Client: My target is tRNA(adenine(34)) deaminase: MNTNHTRFMNEAIKEAKIGLNEGGIPIGSVIVYKDQIIGRGHNQRVQNGNPLLHGEMDALQNAGRLDSSIYRESTIYSTLSPCIMCSGTIVHYKIPILVVGENETVKDTTMCEDFLIDNKIEIINMDVDECKSMMSTFIHNNKELWFEDISI

The starting nanobody is: QVQLVESGGGLVQAGGSLRLSCAASGFTVSSYAMWWYRQAPGKEREWVAAIHGKSDNSWYADSVKGRFTISRDNAKNTVYLQMNSLKPEDTAVYYCNVIARDSGGDIEEYWGQGTQVTVSA

Backbone model:
């Protein structure tokens, strides 16, 4: 296992923890270029009233306007496997490596993961107990908010 | 100045119980999620339990579910970890943790010094 993946997943977890303190959905992401975090964020549905700012999207927005070559040399870390919106953005910018904390607390990740793999995005699932437990507890206690965020 | 001080560790036989305390100063424990982690020699630090700041919802690592309980005493600004049915594999230094974003947008992460728990067979 790449030791840098553990370090950067821990940074994504910190973003998720911050989101939780703010009363939001605890999903965090960081974008890493040449071992440096160039963007970081967490789900902002509650905090900013913004249904487009999932953790990945918030991290990309905060990375700012970048040359396309930077995305192609980056790795994105997320505490939860991405939805179709975020998966599409990863493919669009050709971010070659996606590292996720877990893919169990959301139903049926197969469609998005197949889409990513078909587009040459490497997916690494670290299967992190902290990510699964935090998210499953949040979902159990906030079902309506979660269903709203995943459009069901 | 944020400070976290763990106490209550010690030596206990398997099947026994201990209660760890994390006394906080410089912030109010009822306002932030609080976390317990542990680290055995030669192993990576692992998450154990957490409690939400406002709702008191708590959650636990699979390895401790049903045996450990996290709780909070707001009057004493202290978080507790009640550890029952202890096993040798629970032997570790236990740390409490809080994280917040400051007014400048920087993440501030605070750890205590840790308290040793040793569970003999």
């Amino acid at each position: 296992m790449n030791t840098n993946h553990t370090r950067f997943m821990n940074e994504a977890i910190k973003e998720a923890k911050i989101g939780l303190n703010e009363g939001g959905i605890p999903i965090g992401s960081v974008i890493v270029y040449k071992d440096q975090i160039i963007g970081r964020g967490h789900n902002q549905r509650v905090q900013n009233g913004n249904p487009l700012l999932h953790g990945e999207m918030d991290a990309l927005q905060n990375a700012g306007r970048l040359d396309s070559s930077i995305y192609r040399e980056s790795t994105i870390y997320s505490t939860l496997s991405p939805c179709i919106m975020c998966s599409g953005t990863i493919v669009h910018y050709k971010i070659p490596i996606l590292v996720v904390g877990e893919n169990e607390t959301v139903k049926d990740t197969t469609m998005c993961e197949d889409f990513l793999i078909d587009n040459k995005i490497e997916i690494i699932n670290m299967d992190v107990d902290e990510c699964k437990s935090m998210m499953s507890t949040f979902i159990h206690n906030n079902k309506e908010l979660w269903f709203e965020d995943i459009s069901i | 100045q944020v400070q976290l001080v763990e106490s209550g560790g010690g030596l206990v036989q398997a099947g026994g119980s201990l209660r760890l305390s994390c006394a906080a100063s410089g912030f109010t424990v009822s306002s932030y999620a609080m976390w317990w982690y542990r680290q055995a020699p030669g192993k990576e630090r692992e998450w154990v339990a957490a409690i939400h700041g406002k709702s008191d919802n708590s959650w636990y690592a699979d390895s401790v579910k049903g045996r450990f309980t996290i709780s909070r005493d707001n009057a004493k600004n202290t978080v507790y970890l009640q550890m029952n049915s202890l096993k040798p594999e629970d032997t570790a230094v236990y740390y409490c943790n809080v994280i917040a974003r400051d007014s400048g947008g920087d993440i501030e992460e605070y750890w205590g010094q840790g308290t040793q728990v040793t569970v003999s067979a």

How does it sit?

Consultant: It lies across two helical stretches. With each chain numbered sequentially, not by an antibody scheme, its CDR3 meets target K14, E15, K17, I18 and N21. Binder W35, Y37, W47 and W59 reach target D129, E130, S133, M134 and T137. All structures and effects here come from a structural model, so they are plausible predictions that remain unverified.

Client: What does R101→G + E109→M do in CDR3?

Consultant: Predicted affinity falls sharply. Binder R101 starts with a salt bridge to target E15 and rests against target I18, while binder E109 pairs with target K14. The mutant loses both charges and has no reliable pose.

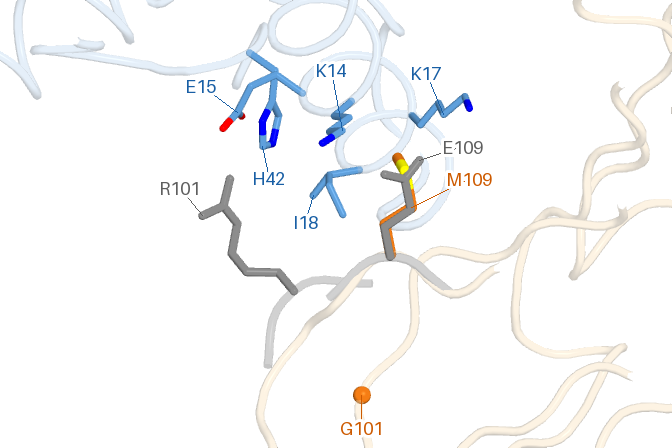
R101→G + E109→M is overlaid on the earlier pose, with old side chains gray, new ones orange, and target K14, E15, K17, I18 and H42 blue. The close-ups each come from a single predicted structure, whose polar contacts are dashed; the text counts only contacts that most of the models share.

Client: And R101→I + E109→Y?

Consultant: This mutant is predicted to bind far more weakly, and it cannot be placed with confidence. Bulky neutral side chains apparently do not replace the two salt bridges, so the starting design stays.

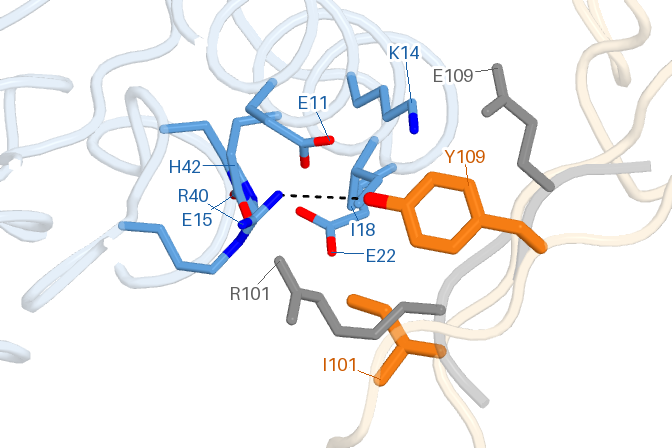
R101→I + E109→Y is shown near target K14, E15 and I18.

Client: What about S58→T + I99→V?

Consultant: Predicted binding is stronger, making this the best design so far. In CDR3, V99 keeps isoleucine's contacts with target K14 and K17 and the backbone hydrogen bond to target N21, and adds target I18. In CDR2, position 58 still only grazes target T137. Valine may fit more snugly, though neither swap is isolated, and binder R101 loses its salt bridge.

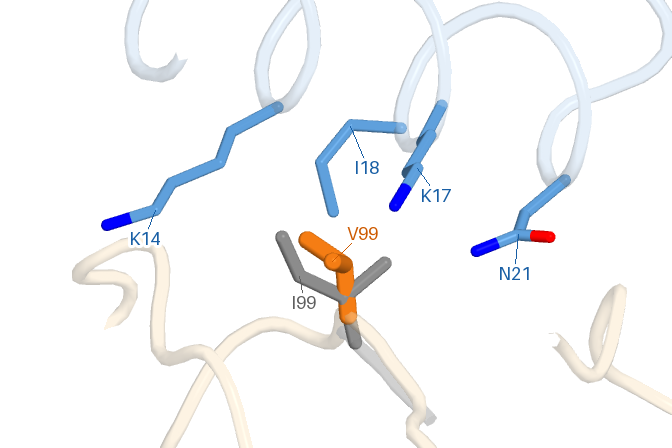
I99→V is shown with target K14, K17, I18 and N21.

Client: With those carried forward, what does R101→I do alone?

Consultant: It is predicted to weaken binding. Both side chains lie against target I18, so direct contacts don't explain it. Arginine's charge may suit the acidic target E15 and E22 nearby.

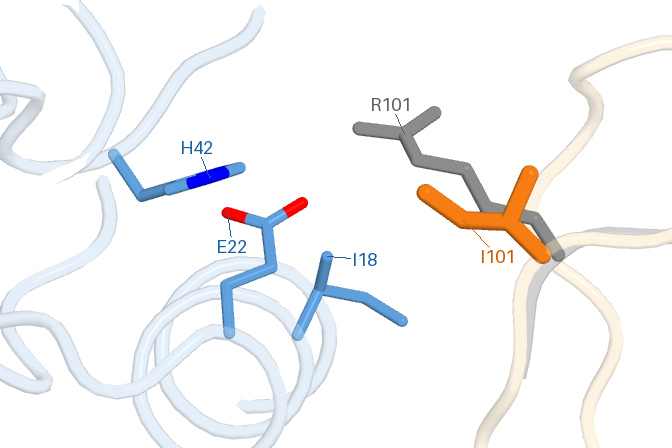
R101→I appears beside target I18, E22 and H42.

Client: How does W35→E + A100→V fare?

Consultant: It is computed to be strongly unfavorable. In CDR1, W35 spans target K17, E130 and M134. Glutamate gains a salt bridge to target K17, but gives up the other packing and puts a negative charge beside target E130, which probably costs more. In CDR3, position 100 just brushes target I18 either way.

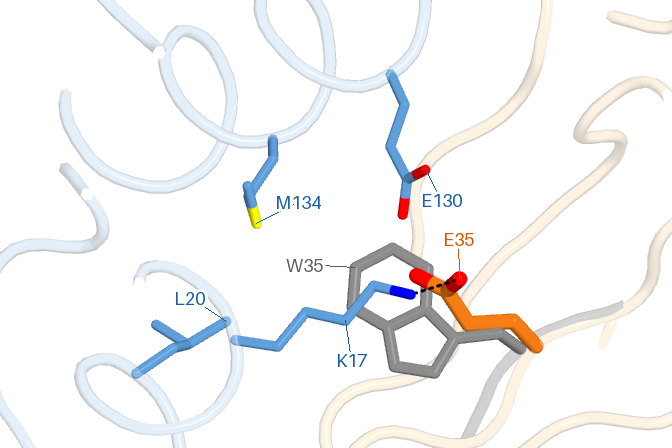
W35→E is shown among target K17, L20, E130 and M134.

Client: And N57→S + W59→T in CDR2?

Consultant: Predicted affinity falls. Binder W59 covers target L20, S133, M134 and T137, of which threonine retains only S133. Binder S57 turns a faint contact with target N141 into a hydrogen bond, and binder H52 reaches target T137, but these seem not to make up for the ring.

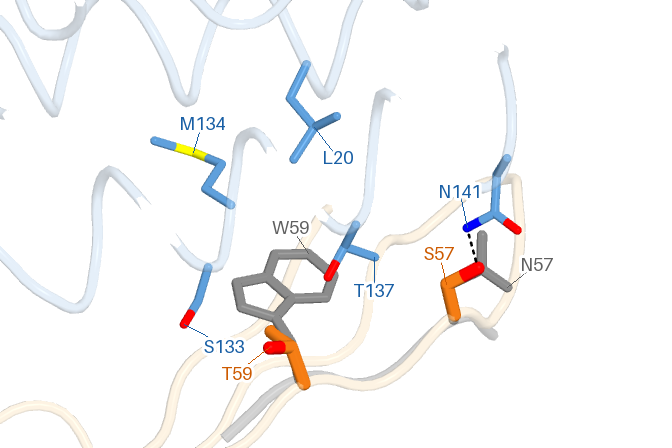
N57→S + W59→T appears with target L20, S133, M134, T137 and N141.

Client: What happens with W35→M + I107→H?

Consultant: Predicted binding is much weaker, with no dependable pose. The binder loses its ring against target K17, E130 and M134, and a CDR3 isoleucine that now lies along target K14, E15 and I18. Either loss could be responsible.

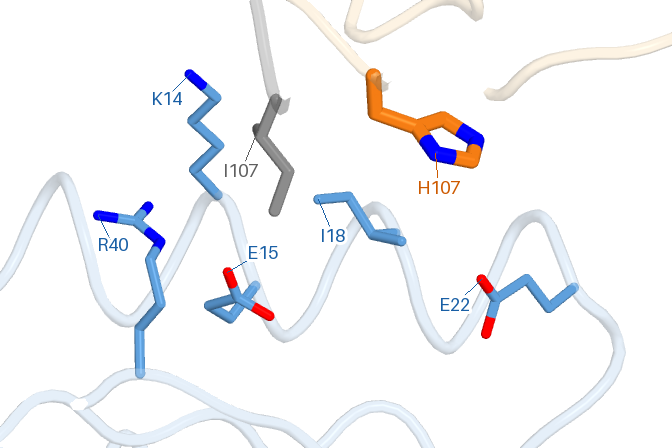
I107→H is shown near target K14, E15 and I18.

Client: What about N57→T?

Consultant: This mutant is predicted to bind more tightly and becomes the best design so far. Both residues only skim target T137 and N141, so the contacts offer no explanation. Threonine's branched side chain might steady CDR2.

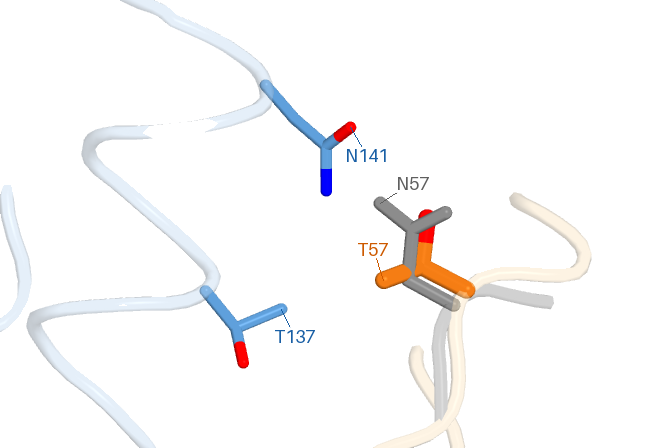
N57→T appears beside target T137 and N141.

Client: Building on that, what does S31→D do?

Consultant: Predicted affinity is essentially unchanged. This CDR1 serine has no lasting contact, and aspartate scarcely reaches target N21, which suggests a peripheral position. Binder S31 stays.

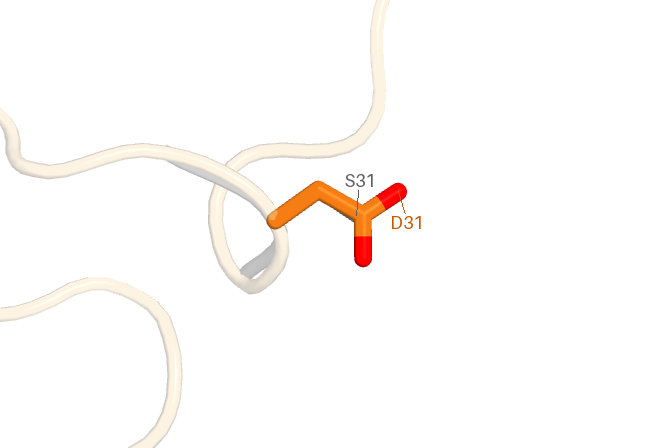
S31→D is shown with no target residue close enough to draw.

Client: And E109→D?

Consultant: Predicted binding stays about level, so the binder keeps E109. The shorter acid preserves both the packing and the salt bridge with target K14, suggesting that exact length matters little here.

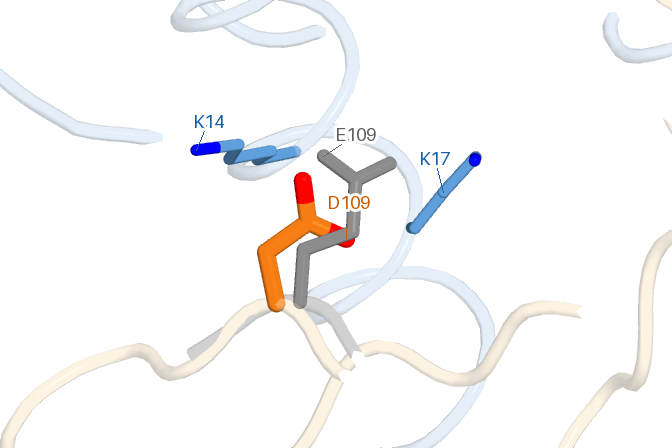
E109→D appears with target K14 and K17.

Client: How does W59→S do?

Consultant: It is computed to be unfavorable. Serine hydrogen-bonds to target S133 but gives up the ring's broad coverage. Binder H52 and T57 settle against target T137, and the latter bonds to target N141. This single swap suggests that burying target L20 and M134 is worth more than those added contacts.

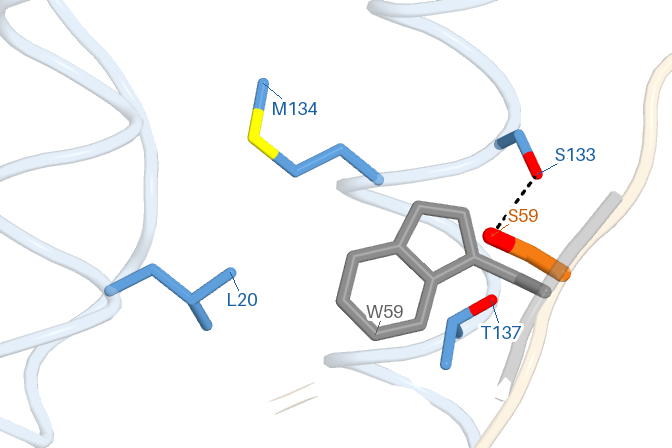
W59→S is shown with target L20, S133, M134 and T137.

Client: What about K54→R + T57→N?

Consultant: The pair is predicted to weaken binding. In CDR2, position 54 makes no stable contact with either side chain, while N57 sits more firmly against target N141 than threonine does. The contacts don't account for the drop, but undoing N57→T is the likely cause, given its effect alone.

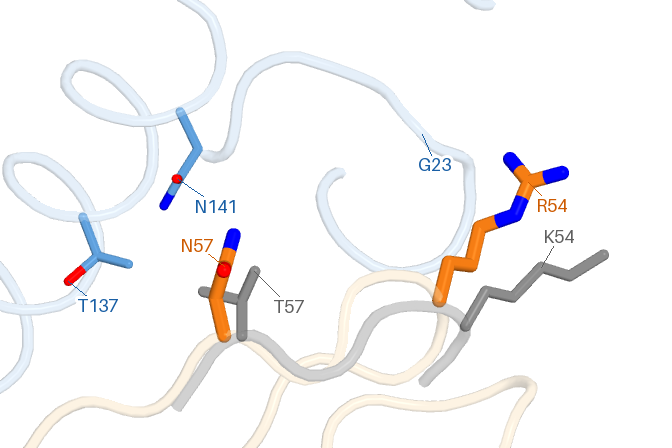
K54→R + T57→N appears near target G23, T137 and N141.

Client: And T57→P + R101→Q?

Consultant: Predicted affinity falls. Proline still grazes target T137 and N141, and glutamine still meets target I18. With contacts unchanged, a constrained backbone or the lost positive charge can only be guesses.

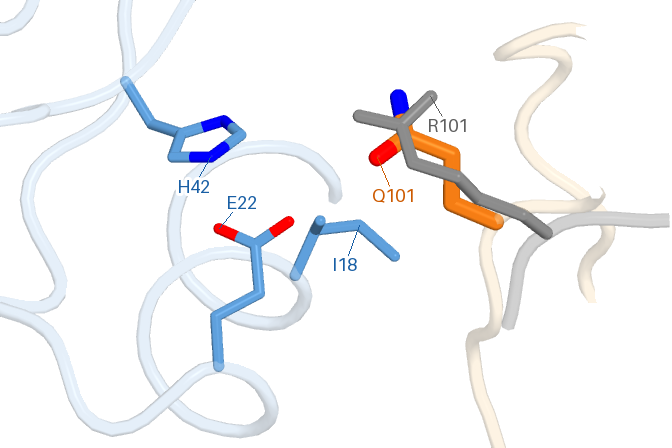
R101→Q is shown beside target I18, E22 and H42.

Client: What does Y32→N do in CDR1?

Consultant: It makes little difference to predicted binding. A hydrogen bond to target N21 replaces the ring's packing there. Binder R101 gains a salt bridge to target E22, while binder I107 leaves target K14. These shifts may cancel, and the tyrosine stays.

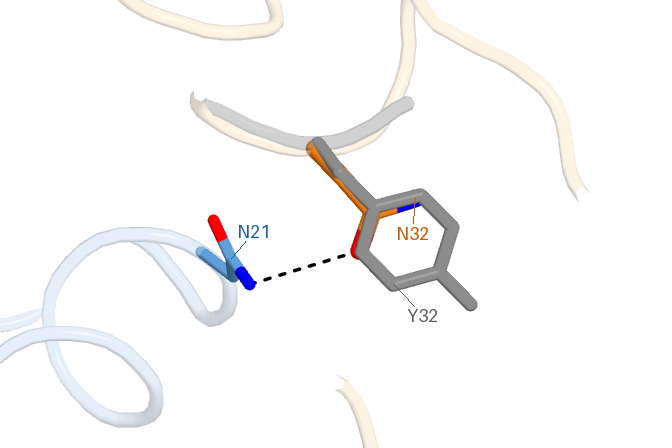
Y32→N appears next to target N21.

Client: How about Y32→W + W35→Q?

Consultant: This mutant is predicted to bind much more weakly. Binder W32 touches target I18 as well as N21, but binder Q35 keeps only target K17. Backbone hydrogen bonds from binder A33 and V99 to target N21 vanish, as does binder Y37's packing against target E130. New hydrogen bonds from binder S31, H52 and Y60 suggest a shifted, poorer fit.

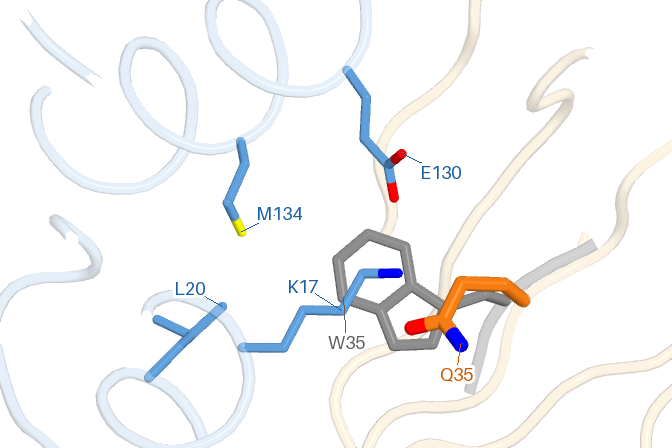
W35→Q is shown among target K17, L20, E130 and M134.

Client: And W35→Y + A100→M?

Consultant: Predicted affinity rises, and this becomes the best design so far. The contacts don't show why: tyrosine keeps target K17 but loses target E130 and M134, binder Y37 stops packing against target E130, and methionine, like alanine, only brushes target I18. A smaller ring may suit the lysine's long side chain, but neither swap can take sole credit.

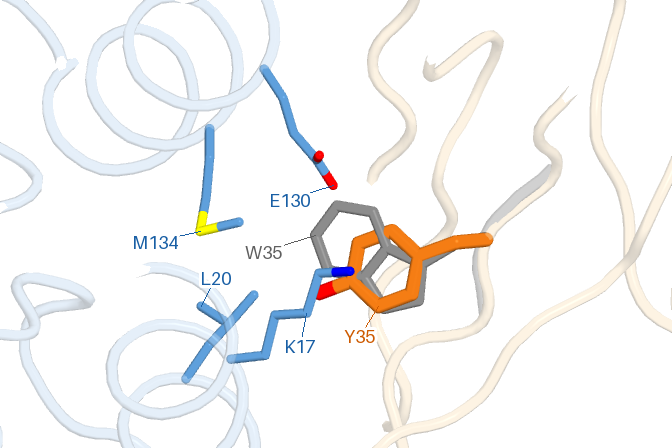
W35→Y appears among target K17, L20, E130 and M134.

Client: From there, what does Y35→R + H52→P do?

Consultant: Predicted binding is far weaker, and no trustworthy pose emerges. Beforehand, binder Y35 rests on target K17 and binder H52 on target L20. Arginine may repel that lysine, and proline may distort CDR2.

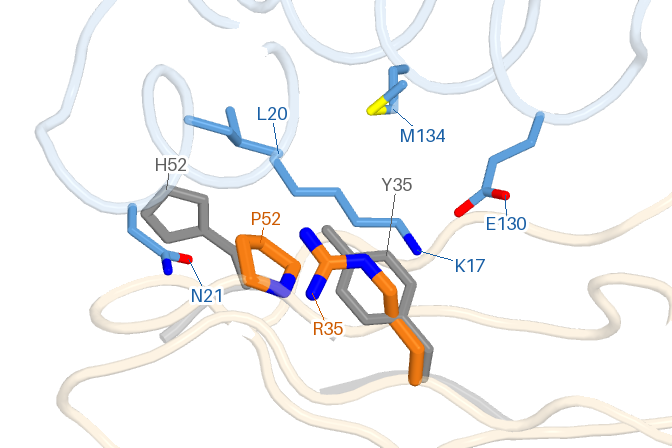
Y35→R + H52→P is shown with target K17, L20, N21, E130 and M134.

Client: Which design comes out best overall?

Consultant: The one carrying W35→Y + N57→T + S58→T + I99→V + A100→M, which is predicted to bind far more tightly than the start and has a confidently modelled interface.

Its sequence is: QVQLVESGGGLVQAGGSLRLSCAASGFTVSSYAMYWYRQAPGKEREWVAAIHGKSDTTWYADSVKGRFTISRDNAKNTVYLQMNSLKPEDTAVYYCNVVMRDSGGDIEEYWGQGTQVTVSA

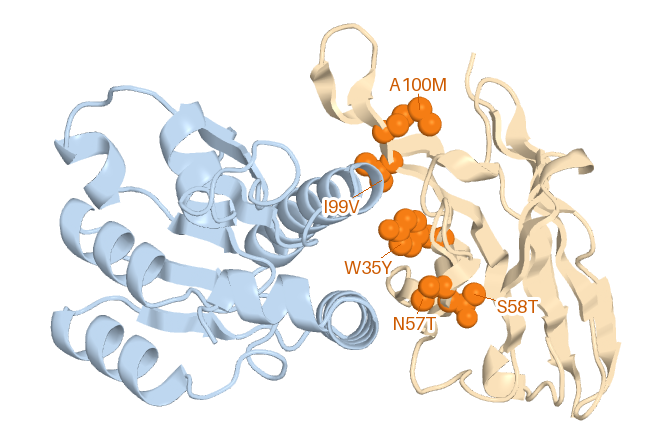
The final complex shows the target in pale blue, the binder in pale orange, and side chains that differ from the start as orange spheres.

Client: So what does this target want from a binder?

Consultant: The predictions favor a large ring at binder position 59, covering target L20, S133, M134 and T137, and threonine at binder position 57. They also favor an aromatic at binder position 35 against target K17, although every swap there comes paired with another.

In CDR3, they favor branched hydrophobic residues at 99 and 107 along target K14 and I18, again on paired evidence, arginine at 101, and an acid of either length at 109 facing target K14. The modelled interface also rests on backbone hydrogen bonds from binder A33 and V99 to target N21, on binder H52 against target L20, and on the framework's Y37 and W47, which no mutant varies.

They argue against small polar residues at binder position 59, nonaromatic residues at 35, and stripping the charges from 101 and 109. A new hydrogen bond or salt bridge does not appear to repay the loss of the ring at 35 or 59.